# Side-chain substitutions in a nanobody against ribosomal protein uS17

The target, bacterial small ribosomal subunit protein uS17: MSGATSKKPRVLKGVVVSNKMQKTIVVRVDRLKKHPKYLKYMKISHRFKAHDEKNEAGLGDIVLIRETKPISKEKRWILAQVLTRAGRTAEETETV

The starting nanobody, numbered sequentially along its chain: EVQLLESGGGEVQPGGSLRLSCAASGFTFSKYGMSWYRQAPGKQREWVSTIIPAGNTYYAESVKGRFTISRDNAKNTLYLQMSSLRAEDTAVYYCAKEVLRPLRINEFEIGDDYWGQGTLVTVKP

In silico complex, binder last:
Amino acid sequence: MSGATSKKPRVLKGVVVSNKMQKTIVVRVDRLKKHPKYLKYMKISHRFKAHDEKNEAGLGDIVLIRETKPISKEKRWILAQVLTRAGRTAEETETV
Amino acid sequence: EVQLLESGGGEVQPGGSLRLSCAASGFTFSKYGMSWYRQAPGKQREWVSTIIPAGNTYYAESVKGRFTISRDNAKNTLYLQMSSLRAEDTAVYYCAKEVLRPLRINEFEIGDDYWGQGTLVTVKP
Repeated sequence: MSGATSKKPRVLKGVVVSNKMQKTIVVRVDRLKKHPKYLKYMKISHRFKAHDEKNEAGLGDIVLIRETKPISKEKRWILAQVLTRAGRTAEETETV
Repeated sequence: EVQLLESGGGEVQPGGSLRLSCAASGFTFSKYGMSWYRQAPGKQREWVSTIIPAGNTYYAESVKGRFTISRDNAKNTLYLQMSSLRAEDTAVYYCAKEVLRPLRINEFEIGDDYWGQGTLVTVKP
């Protein structure tokens, strides 16, 4: 069959829930799925391990992660962008 | 008014090299991923390479080790250095600005809505 569509990388938006490992973050991505029996949407969350080469993302940051060729057996995602950083205002005032 | 203008195509012998350029305007170049695609006669357009704002690069298996994507954010220019060219690399090469198309909440695919007119690369048999 000619005309098959090319594969396009996926991008996911989520919240960093762990950054304890060097160059690695864990991102929670929430989705809505229609329940087959109940005719309503349910929240389903998945966690994705993503490579963060520069250790740029912190806990609570809202990020985009991008599908990529495996960097390791467990990493098929990379940090593509930090959209919103977790707030730091209280920390900035503590040193006065 | 995104504008993308590819250049640097031409004829080359097998094993030869070319460097493609793509001049970009109408958007903040450094904030978006950029890709190269190609389309051989009678075939579907295929993805070649991508560079994202963080600087990571990705390649289709067919070009890995032979092609190098790069960008110069100061000049708003995307590059593709092609080496060890083969007859199957003959195609029109397109520069594309990545855009996120929603598939579902918090999930997107890379859209190809913005690209140039292309530059022809011909590898003589």

All structures and all effects of substitutions were inferred from computational predictions, and none was measured.

## CDR2 near target Thr68 and Ile78

With Y58E in place, predicted binding rose. In the binder's CDR2, Tyr58 had rested against target Ile78, whereas Glu58 hydrogen-bonded to target Thr68. Binder Ala54 also gained a backbone hydrogen bond with target Ala80, so the benefit may have come partly from better seating of the whole loop. This variant became the incumbent, the design on which further substitutions were made.

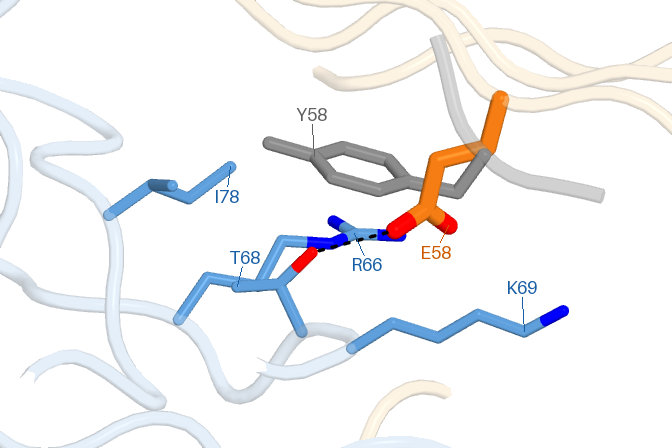
Y58E near target Arg66, Thr68, Lys69 and Ile78, with the old side chain gray, the new one orange and the target's residues blue. Here and below, any dashes link polar atoms that lie close in one sampled model; only those that persist from model to model count as bonds in the text.

## CDR3 along target residues 8 to 13

Were the binder to take on F108V, the predicted result would be a large loss of binding. Phe108 had paired its backbone with target Val11 and laid its ring against the same residue. The valine variant could not be placed reliably on the target, so its contacts were unknown. A short, branched side chain plausibly could not cover the surface that the ring had covered.

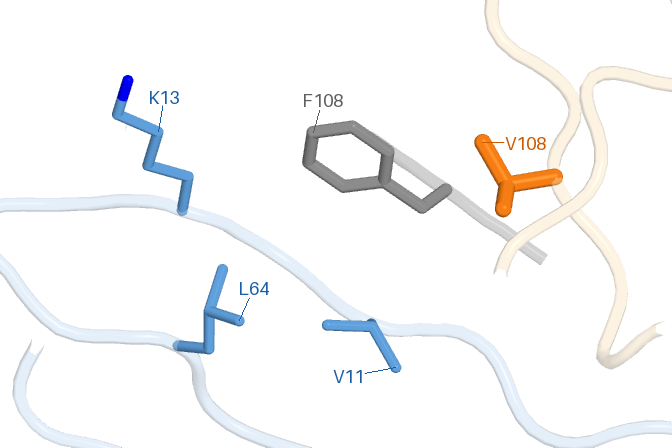
F108V, overlaid on the incumbent's pose, with target Val11, Lys13 and Leu64.

Modelled engagement of the target by the E109D variant persisted essentially unchanged, and the incumbent stayed. Glu109 had formed a salt bridge with target Arg10, while aspartate, one methylene shorter, only grazed target Lys8, Pro9 and Arg10. Binder Ile110 also lost its backbone bond to target Pro9 and its packing against Arg66. The contacts did not explain why these losses cost so little.

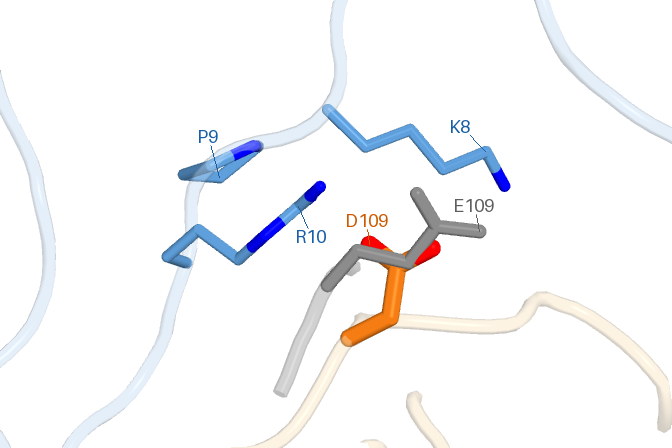
E109D beside target Lys8, Pro9 and Arg10.

When L103W was applied to the binder, computed binding went down. Both leucine and tryptophan lay against target Arg10, but with tryptophan, binder Glu107 lost its salt bridge to that arginine and binder Ile110 lost its backbone bond to target Pro9. The bulky indole seemed to keep its own contact at the expense of others along the loop.

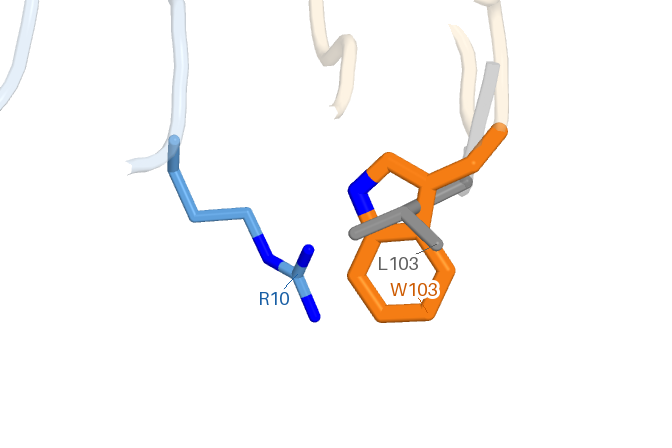
L103W beside target Arg10.

For the D112Y variant, the interface was predicted to bind about as before, and the substitution was not kept. Asp112 had made a salt bridge with target Lys8, and tyrosine found no lasting partner. That ion pair was apparently worth little, as is common where water competes for both charges.

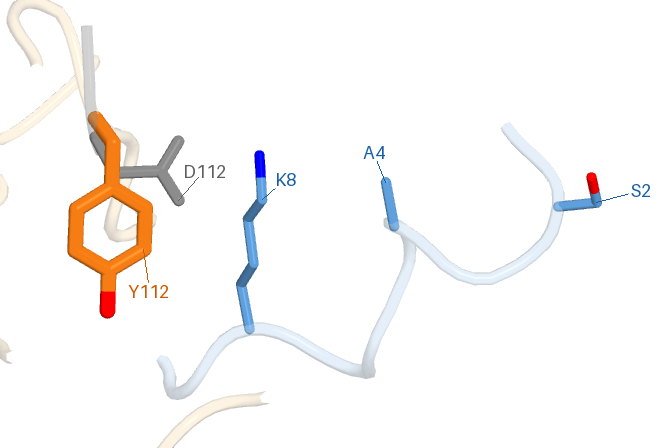
D112Y with target Ser2, Ala4 and Lys8.

## The loops facing target Ala80 and residues 30 to 32

The pair A54M+I105W was about neutral in the predictions and was set aside. In CDR2, Ala54 had touched target Ala80 and made backbone hydrogen bonds to it and to target Lys54; methionine lay against target Glu56, Leu79 and Ala80 without those bonds. In CDR3, Ile105 had contacted target Arg31, and tryptophan spread across Asp30, Arg31, Leu32 and Lys43. Broader contact brought no net gain, although opposing effects of the two substitutions could have cancelled.

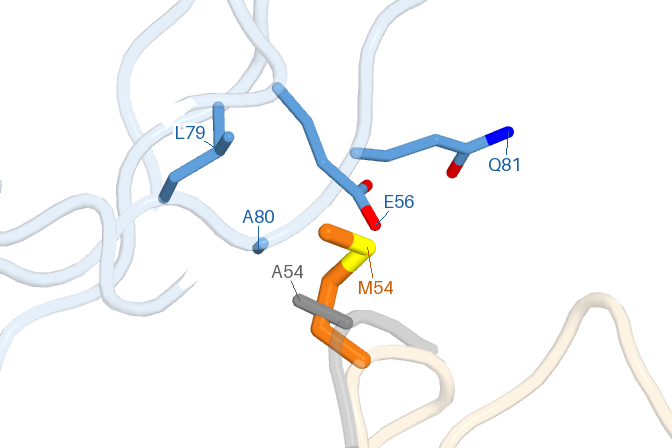
A54M among target Glu56, Leu79, Ala80 and Gln81.

With N106T in CDR3, predicted binding fell sharply. Like asparagine, threonine paired its backbone with target Lys13, leaned on that residue and hydrogen-bonded to the backbone of target Asp30. The contacts therefore did not account for the loss. One possibility was that threonine, branched at its β-carbon, fitted the local backbone shape less comfortably.

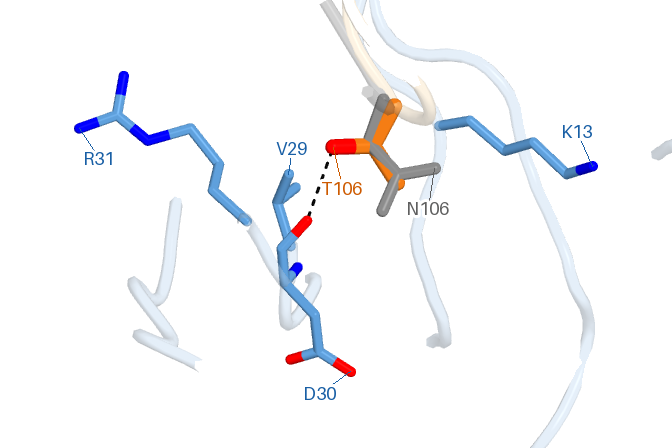
N106T with target Lys13, Val29, Asp30 and Arg31.

## The surface around target Pro9, Val11 and Arg66

Giving the binder I110Y resulted in a large loss of computed binding. Ile110, in CDR3, had made a backbone bond with target Pro9 and nestled against Pro9, Val11 and Arg66. Tyrosine kept all of this, reached target Lys8 and added a hydrogen bond to Arg66. The ring was probably too large for the site, a cost that extra contacts need not repay.

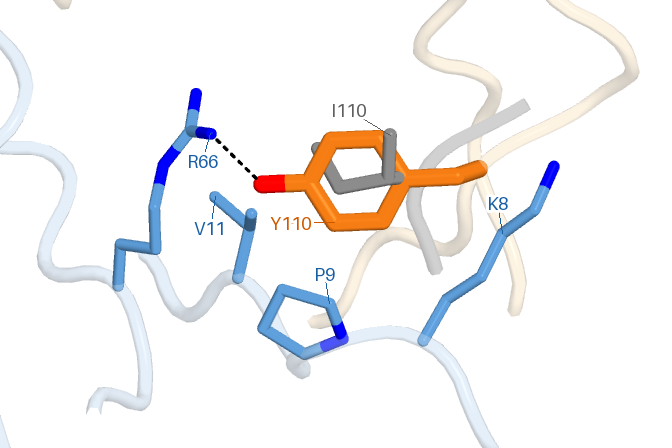
I110Y among target Lys8, Pro9, Val11 and Arg66.

Predicted engagement by the T50R+D113L variant waned. Thr50 in CDR2 had only brushed target Arg66, whereas Arg50 pressed against it, bringing two positive charges together. Position 113 in CDR3 had no consistent target contact as either aspartate or leucine. Repulsion was the likelier cause, but neither substitution was tested alone.

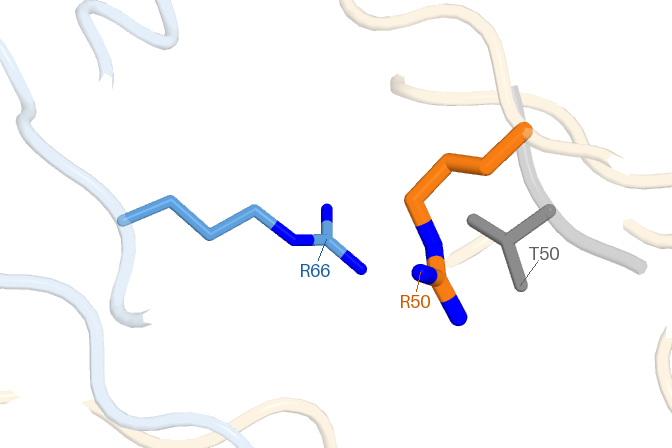
T50R beside target Arg66.

When L103G+F108Y was applied to CDR3, modelled binding went down. Glycine gave up the contact of Leu103 with target Arg10. Tyr108 preserved the backbone bond and packing of phenylalanine at target Val11 and also reached Leu64, while binder Ile110 lost its backbone bond to target Pro9 and its contact with Arg66. A looser loop, the added hydroxyl or both could have been responsible.

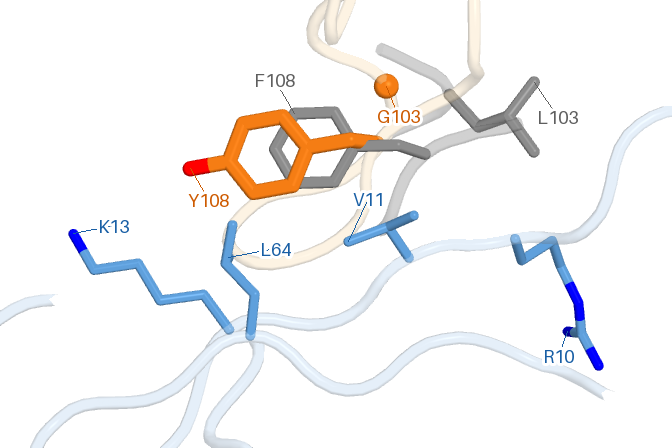
L103G+F108Y with target Arg10, Val11, Lys13 and Leu64.

## CDR1 beside target Gln81

The K31R variant was computed to bind much like the incumbent, which still carried Y58E alone. Lysine and arginine at this CDR1 position each made only glancing contact with target Gln81. Exchanging one long, positive side chain for another at the rim presumably left little to change.

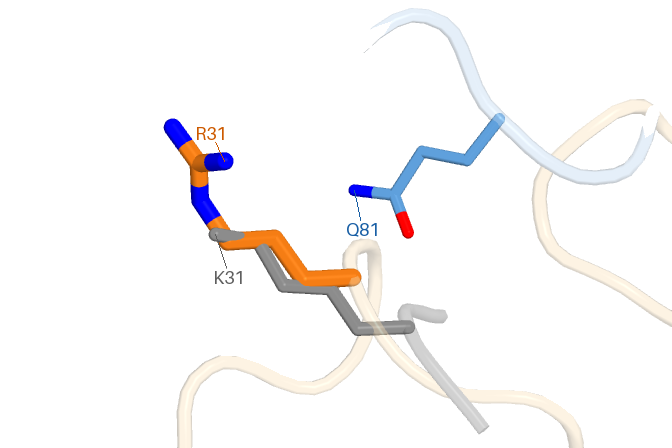
K31R beside target Gln81.

## CDR3 near target Lys8 and Pro9

I110V was favorable for predicted binding and joined Y58E in the incumbent. Valine retained the backbone bond and packing at target Pro9, although in this model it lacked the contacts of isoleucine with target Val11 and Arg66. Together with the tyrosine result, this suggested that a compact side chain let the binder's backbone settle more easily against the target.

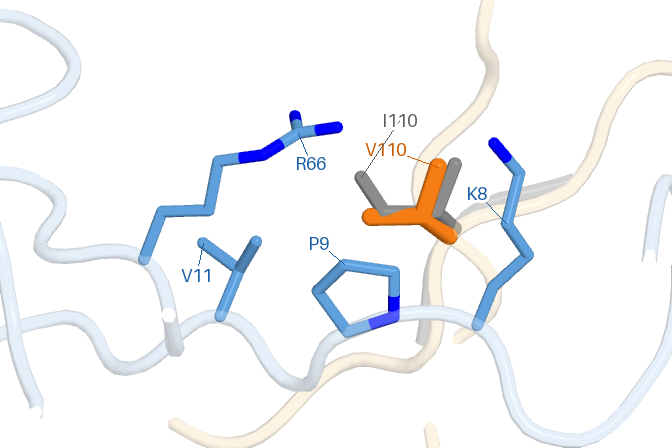
I110V among target Lys8, Pro9, Val11 and Arg66.

With G111D+D112I in place, computed binding rose, and both substitutions were carried forward. Gly111 had lacked a stable partner, and Asp111 formed a salt bridge with target Lys8. Asp112 no longer held that lysine in the I110V background, and Ile112 made no persistent contact either. In effect the negative charge moved back one residue, perhaps to a better position, though the gain could not be assigned to either substitution alone.

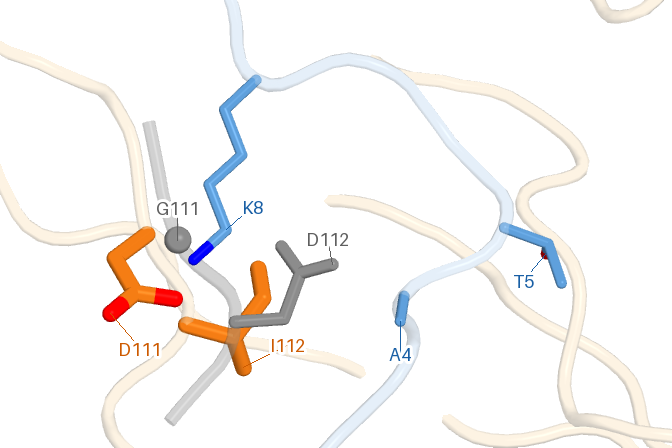
G111D+D112I with target Ala4, Thr5 and Lys8.

## CDR2 across target Arg66, Lys69 and Ile78

Were the binder to take on I52L, no real change in binding would be expected, so Ile52 stayed. Both isomers sat against target Arg66, Ile78 and Ala80. Nearby, binder Asn56 traded its contact with target Ile78 for a hydrogen bond to the Leu79 backbone, and binder Glu58 gained contact with Ile78 and a salt bridge to Arg66. The patch seemed to accept either aliphatic shape.

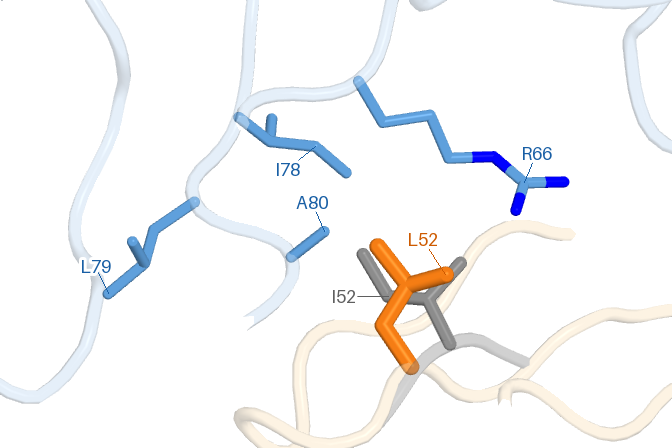
I52L among target Arg66, Ile78, Leu79 and Ala80.

Modelled engagement by the Y59F variant held about steady, and the incumbent was retained. Tyr59 had scarcely reached target Lys69, and phenylalanine had no regular contact with the target. The hydroxyl thus appeared to contribute little to the interface.

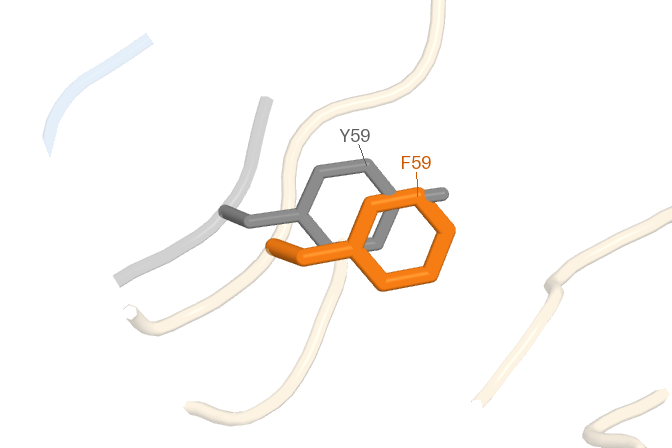
Y59F, with no target residue close enough to be drawn.

## CDR3 at target Val11 and Leu32

Once I105N+F108E was applied, predicted binding went down. Ile105 had rested on target Leu32, while asparagine only skimmed target residues 30 to 32. Glu108 kept the backbone bond with target Val11 but lost the packing that the ring had supplied. Elsewhere, binder Ala54 lost its backbone bond and packing at target Ala80. Binder Trp47 and Asp111 gained packing against target Lys69 and Lys8, respectively, and binder Lys64 no longer sat near the like-charged Lys69, but these shifts did not compensate. Placing polar groups at two hydrophobic contacts was a reasonable explanation, with the share of each unresolved.

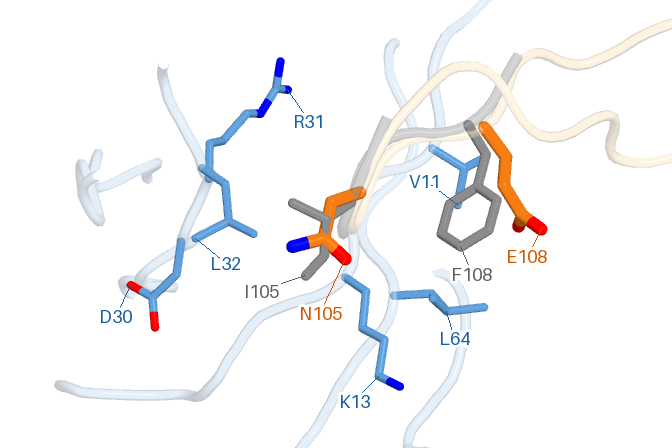
I105N+F108E with target Val11, Lys13, Asp30, Arg31, Leu32 and Leu64.

## The neighbors of target Arg66

For the T50V variant, the interface was predicted to bind no differently to speak of, and Thr50 remained. Threonine and valine have nearly the same shape, and both lay just at the edge of target Arg66. This CDR2 position apparently had no need of a hydroxyl.

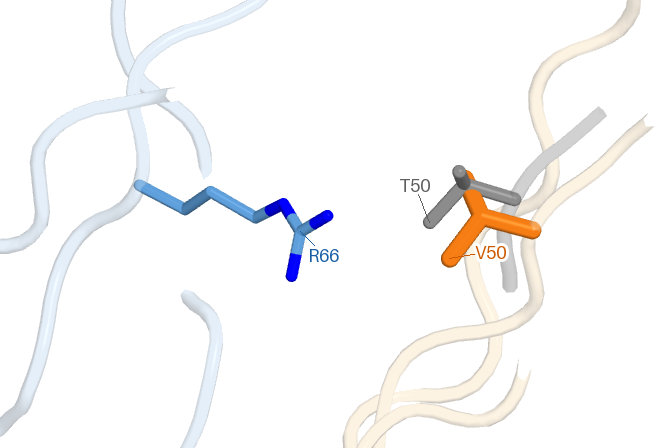
T50V beside target Arg66.

E98L was unfavorable for computed binding. Glu98, at the base of CDR3, had formed a salt bridge with target Arg66, which leucine hardly reached. Binder Glu58 picked up a salt bridge to the same arginine without making good the loss, suggesting that the placement of the negative charge mattered as well as its presence.

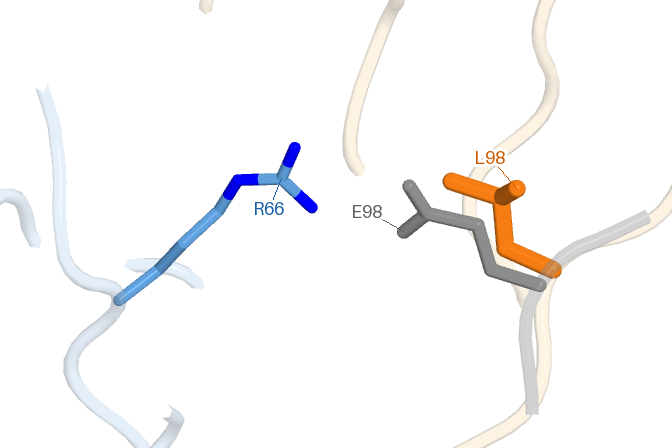
E98L beside target Arg66.

## The interface as a whole

The best design carried Y58E+I110V+G111D+D112I. It ranked far above the start in predicted binding, and its interface was modelled with confidence.

Its sequence: EVQLLESGGGEVQPGGSLRLSCAASGFTFSKYGMSWYRQAPGKQREWVSTIIPAGNTEYAESVKGRFTISRDNAKNTLYLQMSSLRAEDTAVYYCAKEVLRPLRINEFEVDIDYWGQGTLVTVKP

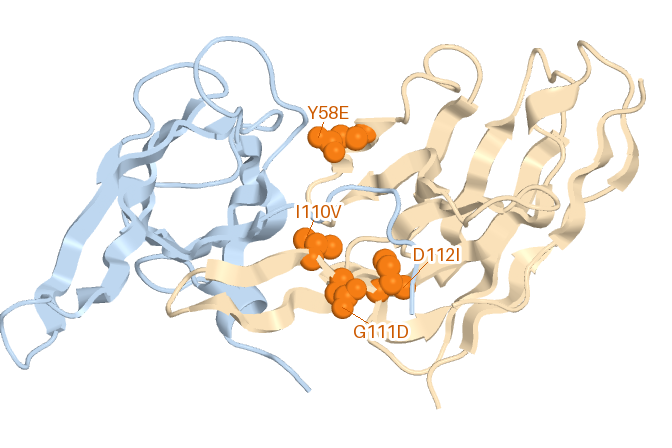
The whole final complex, with the target pale blue, the binder pale orange and the side chains that differ from the start as orange spheres.

The predictions favored a CDR3 that ran along the target like an added strand, with binder positions 106, 108 and 110 making backbone hydrogen bonds to target Lys13, Val11 and Pro9. The preferred side chains were asparagine at 106, phenylalanine at 108 and a compact valine at 110, supported by a medium-sized leucine at 103 against target Arg10. Acidic residues suited the surrounding basic surface: in the best design, binder Glu98 paired with target Arg66, Glu107 with Arg10, and Glu109 and Asp111 with Lys8. In CDR2, the models favored glutamate over tyrosine at 58 and accepted isoleucine or leucine at 52, against target Ile78 and Ala80. Conservative substitutions at binder positions 31, 50, 59 and 109 mattered little.

The predictions argued most strongly against threonine at binder position 106, valine at 108 and a bulky tyrosine at 110. They also disfavored tryptophan at 103 and loss of the acid at 98. On the less certain evidence of paired substitutions, they favored avoiding a positive charge beside target Arg66, glycine at binder position 103, and polar replacements for the binder's hydrophobic residues at 105 and 108.